Biochemist: What surface of the target does this nanobody cover?

Structural biologist: Mostly strands and a short loop of a PEGA domain-containing protein, with both hydrophobic and charged side chains. The structures are computed, so every binding effect is a prediction rather than a measurement.

Biochemist: The target sequence is: MNKGVTLLLVTGAFIGSMLTEGCTQMPTEKQSVSDMRPQISFKADGNRAQSSRVIVDGLDMGVVSDFIDGKSAVRVLPGTHIVSVISDTGVLLTEKVYLGDGVSRSFIVK

The starting nanobody is: EVQLVESGGGLVQPGGSLRLSCAASGFSLSSVLSIGWVRRAPGKGEELVAYIYIKYGITDYADSVKGRFTISADISKNTAYLQMNSLRVEDTAVYYCAKANLGSPGSFDHWGQGTLVTVSS

The two are predicted to dock like this:
């Protein structure tokens, strides 16, 4: 099990003149390089839409506000999926979509 | 105690039919988000073949079984069903019933013991 430590700790002790705030020994690219799984995200206005539950293939993945386009996404295996958004008053969105590796799809929740 | 018990599996010839039952106890089917049927075939991973959102009546199926399988639920008997028609050898697997609740991200939280379906001539 990884300890998920604060990589930071090792930093301040290094050598000289450093720095500190977070040790980042290597340059990193944004995401992309290591995870090609399809991504699902949402655009939603209003509290009801943002607090609704995201359901993928019958499983609750969290709330819409956790997966806003440009911020975060649900990762799924490549293939066909049913994406639903369910509020306390009913189903706001249900779509069947095919998602291949490297694909990002955003859904509008009204 | 929360339990899901599958029944109805067995040996059947190609083109035949079986109906699987998933009897729930320790909770009401009306209280869950969804009931799903997952199968595991020899040498293959898990495949979600069907699910039903109990409160909303929404159902869907894997492409491999669409048009042949039908999921349903009878709240008064606290039981979910999978009607399997036009069975093929590729449908041979252990079939599990599983439930998911709102607020339990990313997984089914209880599973039955599974029931074996063998399709062979």
């Amino acid at each position: 099990m990884n300890k998920g430590v604060t990589l930071l700790l090792v930093t301040g002790a290094f050598i000289g003149s450093m720095l500190t705030e977070g040790c980042t020994q290597m340059p990193t690219e944004k995401q992309s390089v290591s995870d090609m799984r399809p991504q699902i995200s949402f655009k939603a206005d209003g509290n009801r839409a943002q607090s609704s539950r995201v359901i993928v293939d019958g499983l609750d993945m969290g709330v819409v506000s956790d997966f806003i386009d440009g911020k975060s996404a649900v990762r799924v295996l490549p293939g066909t999926h049913i994406v639903s958004v369910i509020s306390d008053t009913g189903v706001l969105l249900t779509e069947k979509v095919y998602l291949g590796d490297g694909v990002s799809r955003s859904f509008i929740v009204k | 105690e929360v339990q899901l018990v599958e029944s109805g599996g067995g040996l059947v010839q190609p083109g035949g039919s079986l109906r699987l039952s998933c009897a729930a106890s320790g909770f009401s089917l009306s209280s869950v988000l969804s009931i799903g049927w997952v199968r595991r075939a020899p040498g293959k991973g898990e495949e979600l073949v069907a699910y039903i959102y109990i409160k909303y009546g929404i159902t869907d199926y894997a492409d491999s079984v669409k048009g042949r399988f039908t999921i349903s639920a009878d709240i008064s008997k606290n039981t979910a069903y999978l009607q399997m028609n036009s069975l093929r050898v590729e449908d041979t697997a252990v079939y599990y019933c599983a439930k998911a609740n709102l607020g339990s991200p990313g997984s089914f939280d209880h599973w039955g013991q599974g029931t074996l379906v063998t399709v062979s001539s």

Numbering runs sequentially along each chain, with no antibody scheme. The first candidate is K55Y, at a CDR2 lysine that grazes target D88. Would I regret ordering it?

Structural biologist: Probably; predicted binding gets worse, and the complex has no reliable pose. Perhaps lysine offers D88 a weak attraction that neutral tyrosine cannot.

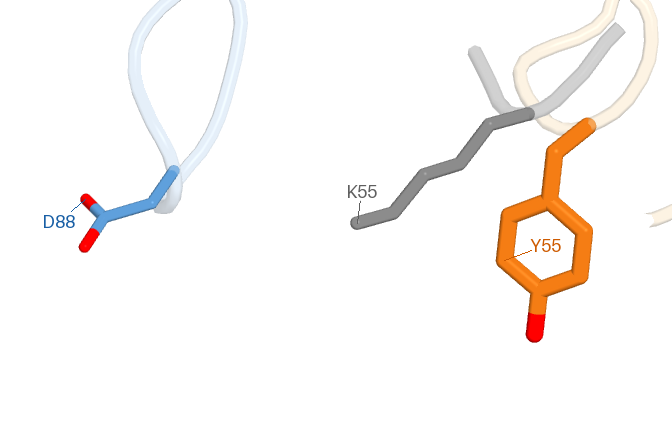
K55Y is overlaid on the earlier pose near target D88, with the old side chain gray, the new one orange and target residues blue. The close-ups each come from a single predicted structure, whose polar contacts are dashed; the text follows the consensus of the predictions, so the two can differ.

Biochemist: In CDR3, the backbone of G103 hydrogen-bonds to target D60. If the starting design acquires G103E, which way does binding move?

Structural biologist: Downward, the prediction says. No trustworthy pose emerges, but glutamate may crowd the loop and repel that aspartate.

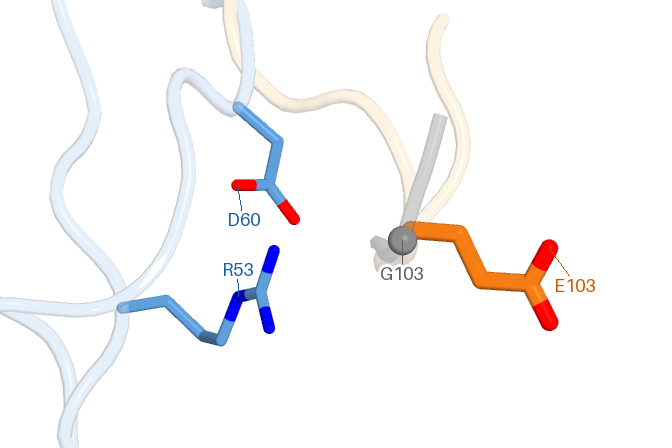
G103E is overlaid on the earlier pose near target R53 and D60.

Biochemist: P105 in CDR3 brushes target D60 and M61. Does P105R weaken the interaction?

Structural biologist: No, the predicted interaction tightens, making this the running best. The pose shifts, and R105 forms a backbone-to-backbone hydrogen bond with target D60. Proline lacks an amide hydrogen and restricts the loop, so removing it may matter more than adding charge. Binder Y51 and Y53 also gain hydrogen bonds to target D57 and G58 respectively, while CDR2 loses some packing against target I86, G90 and V91.

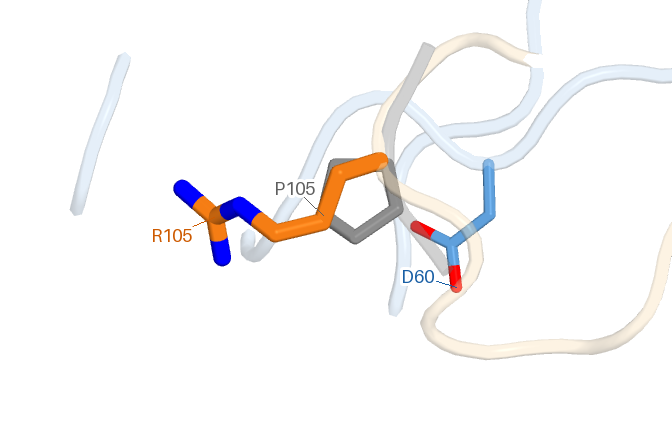
P105R appears beside target D60, with the old binder overlaid on the new pose.

Biochemist: A100 in CDR3 skims target G58 and L59, and binder G103 bonds to target D60. Would I regret ordering A100H with G103Q?

Structural biologist: Probably; predicted binding gets far worse, with no dependable pose. Both mutations add bulk where room may be scarce, but I can't separate their effects.

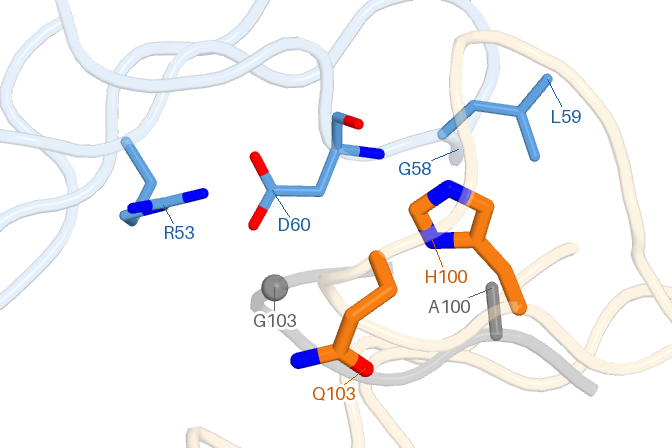
A100H and G103Q are shown with target R53, G58, L59 and D60.

Biochemist: S34 in CDR1 rests against target G58 and hydrogen-bonds to its backbone, while S107 in CDR3 grazes target L59. With S34T and S107K, where does binding go?

Structural biologist: Upward, by prediction, and both join the running best. Each keeps its predecessor's contacts. The pose shifts, binder E46 meets target V5, and binder Y51 loses its hydrogen bond to target D57. Threonine's branching might steady the bonding hydroxyl, though neither mutation can take sole credit.

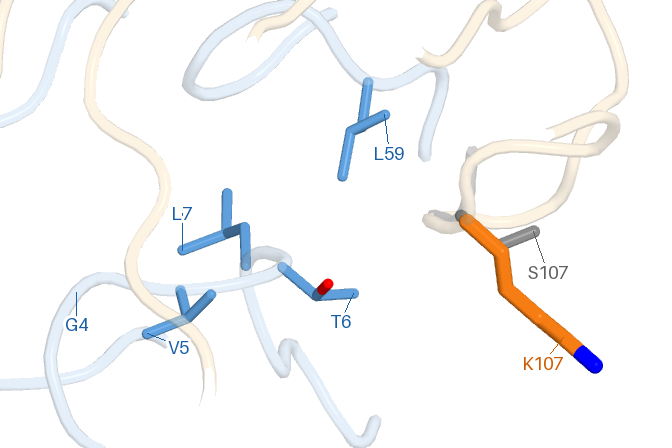
S107K is shown with target G4, V5, T6, L7 and L59.

Biochemist: L33 in CDR1 lies against target I55. Does L33K weaken the interaction?

Structural biologist: Yes, the modelled interaction weakens sharply, leaving no convincing pose. The likely cost is putting a charge against a hydrophobic side chain.

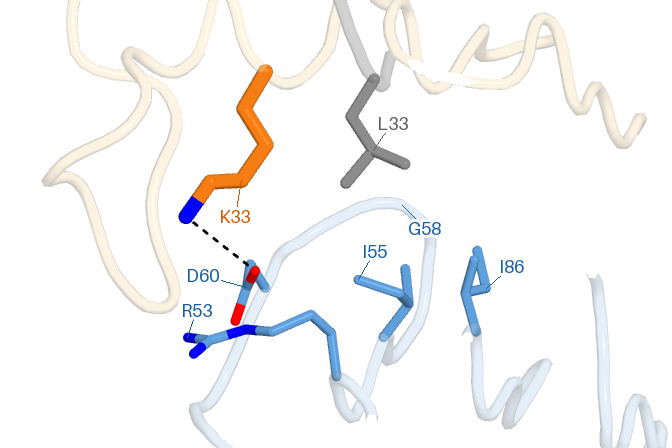
L33K is shown with target R53, I55, G58, D60 and I86.

Biochemist: Would I regret ordering L33G with G103L, changing the residues that meet target I55 and D60 respectively?

Structural biologist: Probably; computed binding is much worse, and the binder can't be placed reliably. Glycine may leave a hole while leucine crowds CDR3, and either could be responsible.

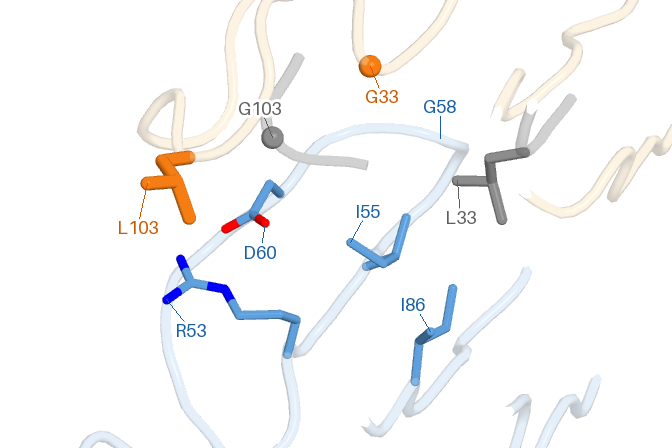
L33G and G103L are shown with target R53, I55, G58, D60 and I86.

Biochemist: Y51 in CDR2 sits against target D57 and G58, and L102 in CDR3 against target R53. If the running best acquires Y51F and L102I, which way does binding move?

Structural biologist: Probably nowhere; the prediction stays flat, so neither is kept. In a shifted pose, both retain those contacts, F51 adds target I82 and I102 adds target D60, while binder E46 leaves target V5. Keeping a ring and a branched hydrocarbon seems enough to preserve the packing.

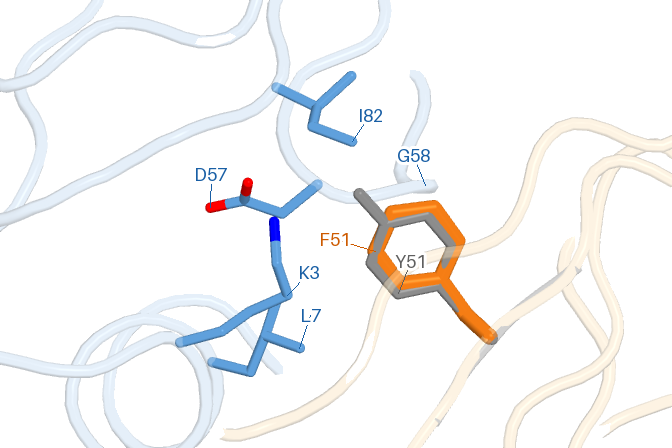
Y51F appears near target D57, G58 and I82, with the old binder overlaid on the new pose.

Biochemist: Binder T34 touches target G58 and bonds to its backbone. Does T34V weaken the interaction?

Structural biologist: Yes, it is predicted to weaken greatly, with no credible pose. Valine has nearly threonine's shape but a methyl in place of the hydroxyl, which suggests that the hydrogen bond is what matters.

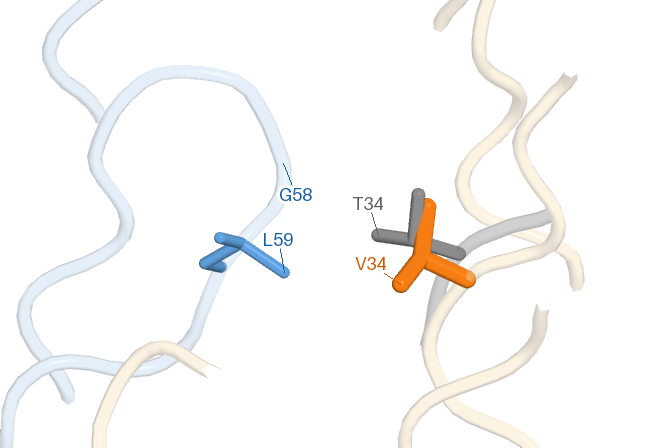
T34V is shown with target G58 and L59.

Biochemist: Y53 in CDR2 covers target I55, G58, S84 and I86, and hydrogen-bonds to the G58 backbone. Is Y53I something I'd regret ordering?

Structural biologist: No, it improves predicted binding and becomes the running best. Of those contacts, I53 keeps only the packing against target G58, so they don't explain the gain. A smaller hydrophobic residue might let its neighbors settle better.

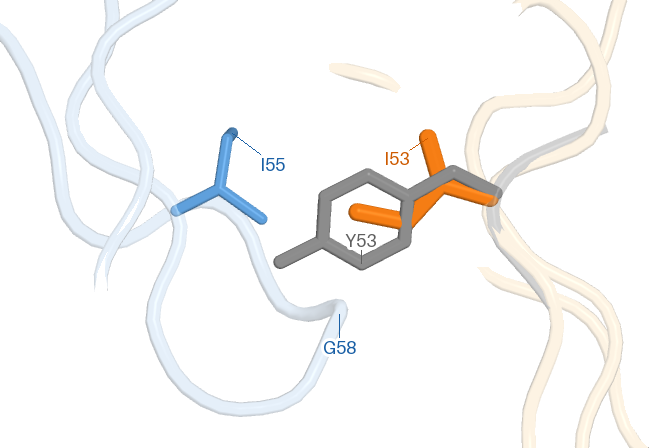
Y53I appears near target I55 and G58, with the old binder overlaid on the new pose.

Biochemist: I58 in CDR2 lightly contacts target I82, S84, V91 and T94. Where would I58L take binding?

Structural biologist: Downward, according to the prediction. L58 brushes only target V91 and T94, although binder L102 gains packing against target D60. Isoleucine's shape may suit this strand surface better, but such faint contacts are thin evidence.

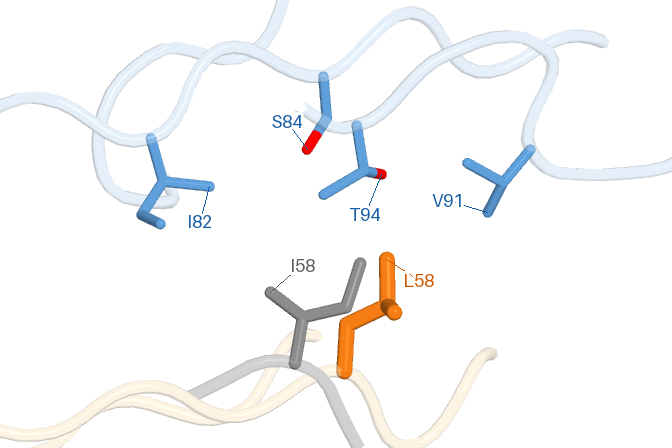
I58L is shown with target I82, S84, V91 and T94.

Biochemist: Binder L33 now lies against both target I55 and D60. Does L33K weaken the interaction in this background?

Structural biologist: Yes, predicted binding again falls steeply, without a reliable pose. The nearby aspartate apparently can't compensate for replacing hydrophobic packing with a charge.

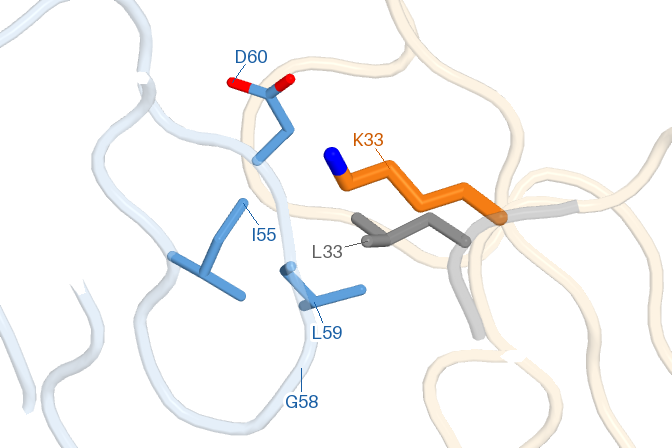
L33K is shown with target I55, G58, L59 and D60.

Biochemist: Binder K107 only skims target L59. Would I regret ordering K107T?

Structural biologist: Not really; predicted binding is about the same, and the running best keeps lysine. T107 skims the same residue, while binder Y56 loses its packing against target G90. The charge seems dispensable, hinting that S34T mattered more in the earlier pair.

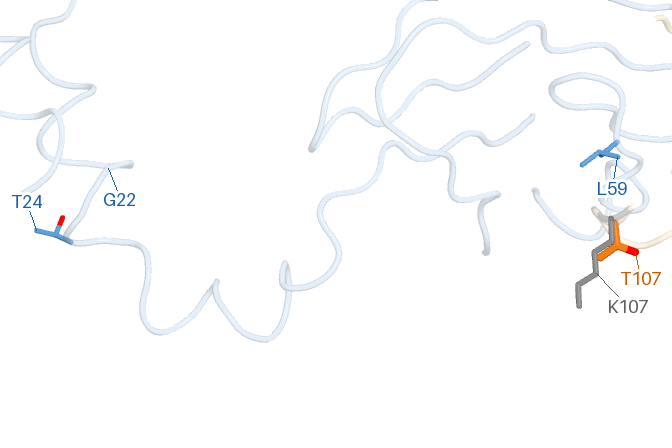
K107T is shown with target G22, T24 and L59.

Biochemist: Binder I53 meets target G58, and G106 in CDR3 shares a backbone-to-backbone hydrogen bond with target D60. If we add I53N and G106I, which way does binding move?

Structural biologist: Far downward in the prediction. The pose shifts, N53 has no stable contact, and I106 trades the hydrogen bond for packing against target M61. Binder Y56 also leaves target G90. Either the polar substitution or the branched residue in CDR3 could be costly.

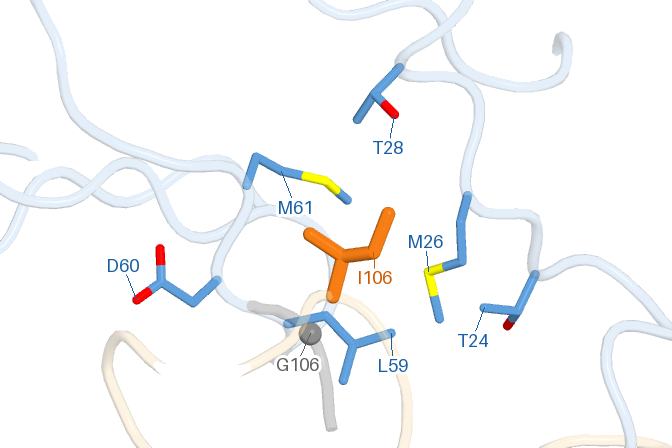
G106I is shown with target residues including L59, D60 and M61.

Biochemist: Binder L102 rests on target R53, and binder G106 has that backbone bond. Do L102R and G106R together weaken the interaction?

Structural biologist: Yes, the computed interaction weakens. In a shifted pose, R106 keeps the bond and packs against target M61, but R102 merely grazes target R53 and D60. Lost packing and repulsion between arginines are plausible causes, though neither mutation is tested alone.

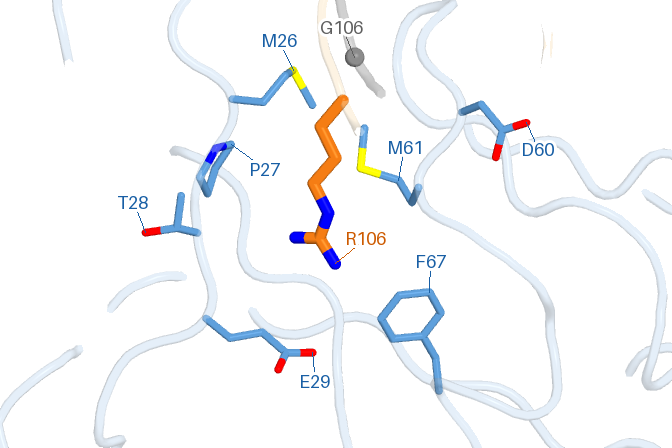
G106R is shown with target residues including E29, D60, M61 and F67.

Biochemist: Would I regret ordering L33Y, at the leucine against target I55 and D60?

Structural biologist: Probably; expected binding gets far worse. Y33 retains target I55 but loses target D60, which binder L102 picks up as the pose shifts. Binder Y56 loses target G90. The ring may be too bulky for leucine's space.

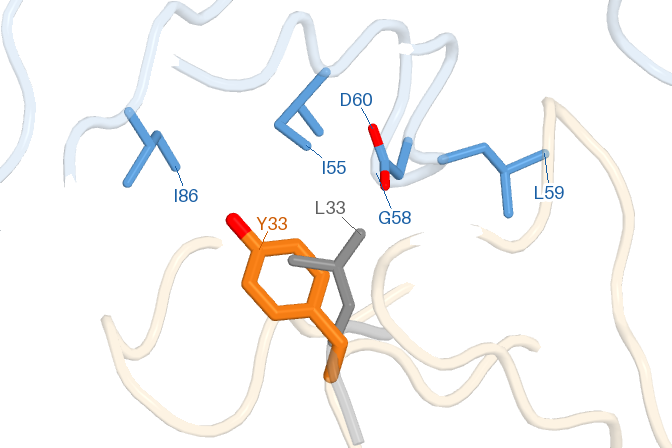
L33Y is shown with target I55, G58, L59, D60 and I86.

Biochemist: Binder I58 brushes target I82, S84, V91 and T94, and S104 in CDR3 grazes target D60. With I58V and S104I, where does binding go?

Structural biologist: Downward, as modelled. V58 brushes only target I82 and T94, and I104 still grazes target D60. The pose shifts, and binder R105 loses its backbone bond, lying instead against target M61 and G62, near the positive charge of target R53. That rearrangement may explain the decline, but I can't assign it to one mutation.

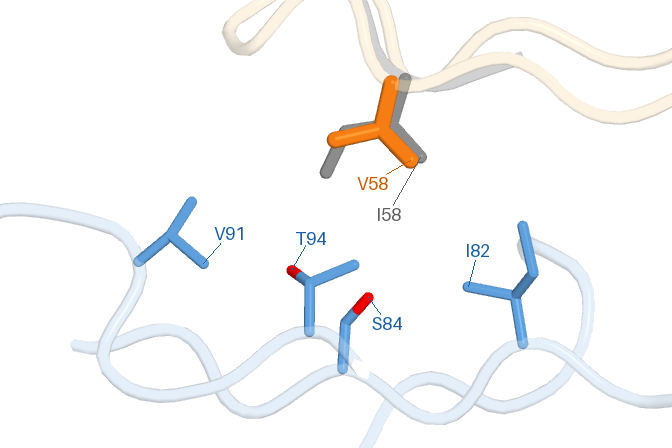
I58V is shown with target I82, S84, V91 and T94.

Biochemist: Binder L33 contacts target I55 and D60, and binder L102 contacts target R53. Does L33Y with L102T weaken the interaction?

Structural biologist: Yes, the predicted loss is large. The pose shifts, Y33 keeps only target I55, and T102 leaves target R53 and just brushes target D60. Binder Y56 again loses target G90. L33Y alone already does severe harm, so threonine's share is unclear.

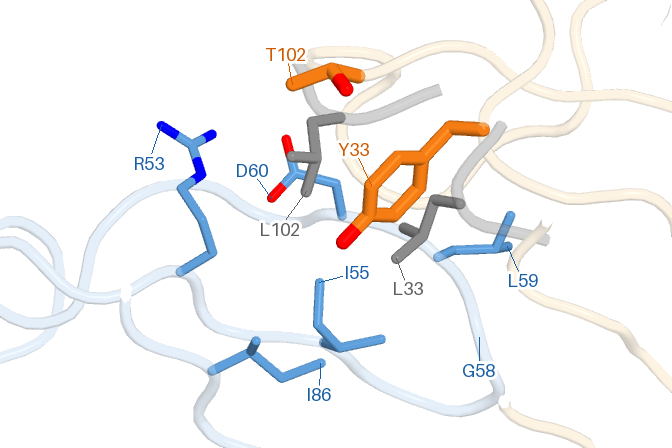
L33Y and L102T are shown with target residues including R53, I55 and D60.

Biochemist: Which candidate is best overall?

Structural biologist: The one carrying S34T, Y53I, P105R and S107K. Its predicted binding is far better than the starting design's, with moderate confidence in the modelled interface.

Its sequence is: EVQLVESGGGLVQPGGSLRLSCAASGFSLSSVLTIGWVRRAPGKGEELVAYIIIKYGITDYADSVKGRFTISADISKNTAYLQMNSLRVEDTAVYYCAKANLGSRGKFDHWGQGTLVTVSS

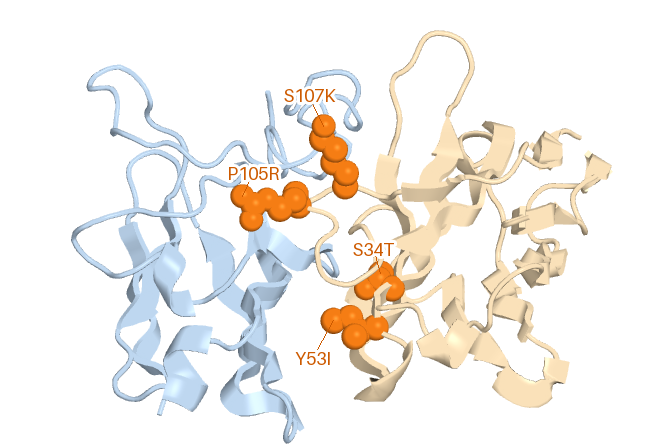
The final complex shows the target in pale blue, the binder in pale orange and the side chains that differ from the start as orange spheres.

Biochemist: So what does this target want from a binder?

Structural biologist: The predictions favor hydrogen bonds to target G58 and D60, surrounded by well-fitted packing. On the binder, that means a small hydroxyl-bearing residue at 34 and a CDR3 backbone able to bond through 103, 105 and 106. The best arrangement has glycine at 103 and 106, and arginine rather than proline at 105.

For packing, they favor binder leucine at 33, isoleucine at 53 and 58, an aromatic ring at 51, and leucine or isoleucine at 102. Binder Y56 covers target I86, G90 and V91, and binder F108 meets target L59, though neither is varied. Binder position 107 accepts lysine or threonine.

They argue against lysine or tyrosine at binder position 33, losing the hydroxyl at 34, tyrosine at 55, and probably bulk at 103. Extra contacts alone don't ensure better predicted binding, especially when a hydrogen bond to target D60 is given up.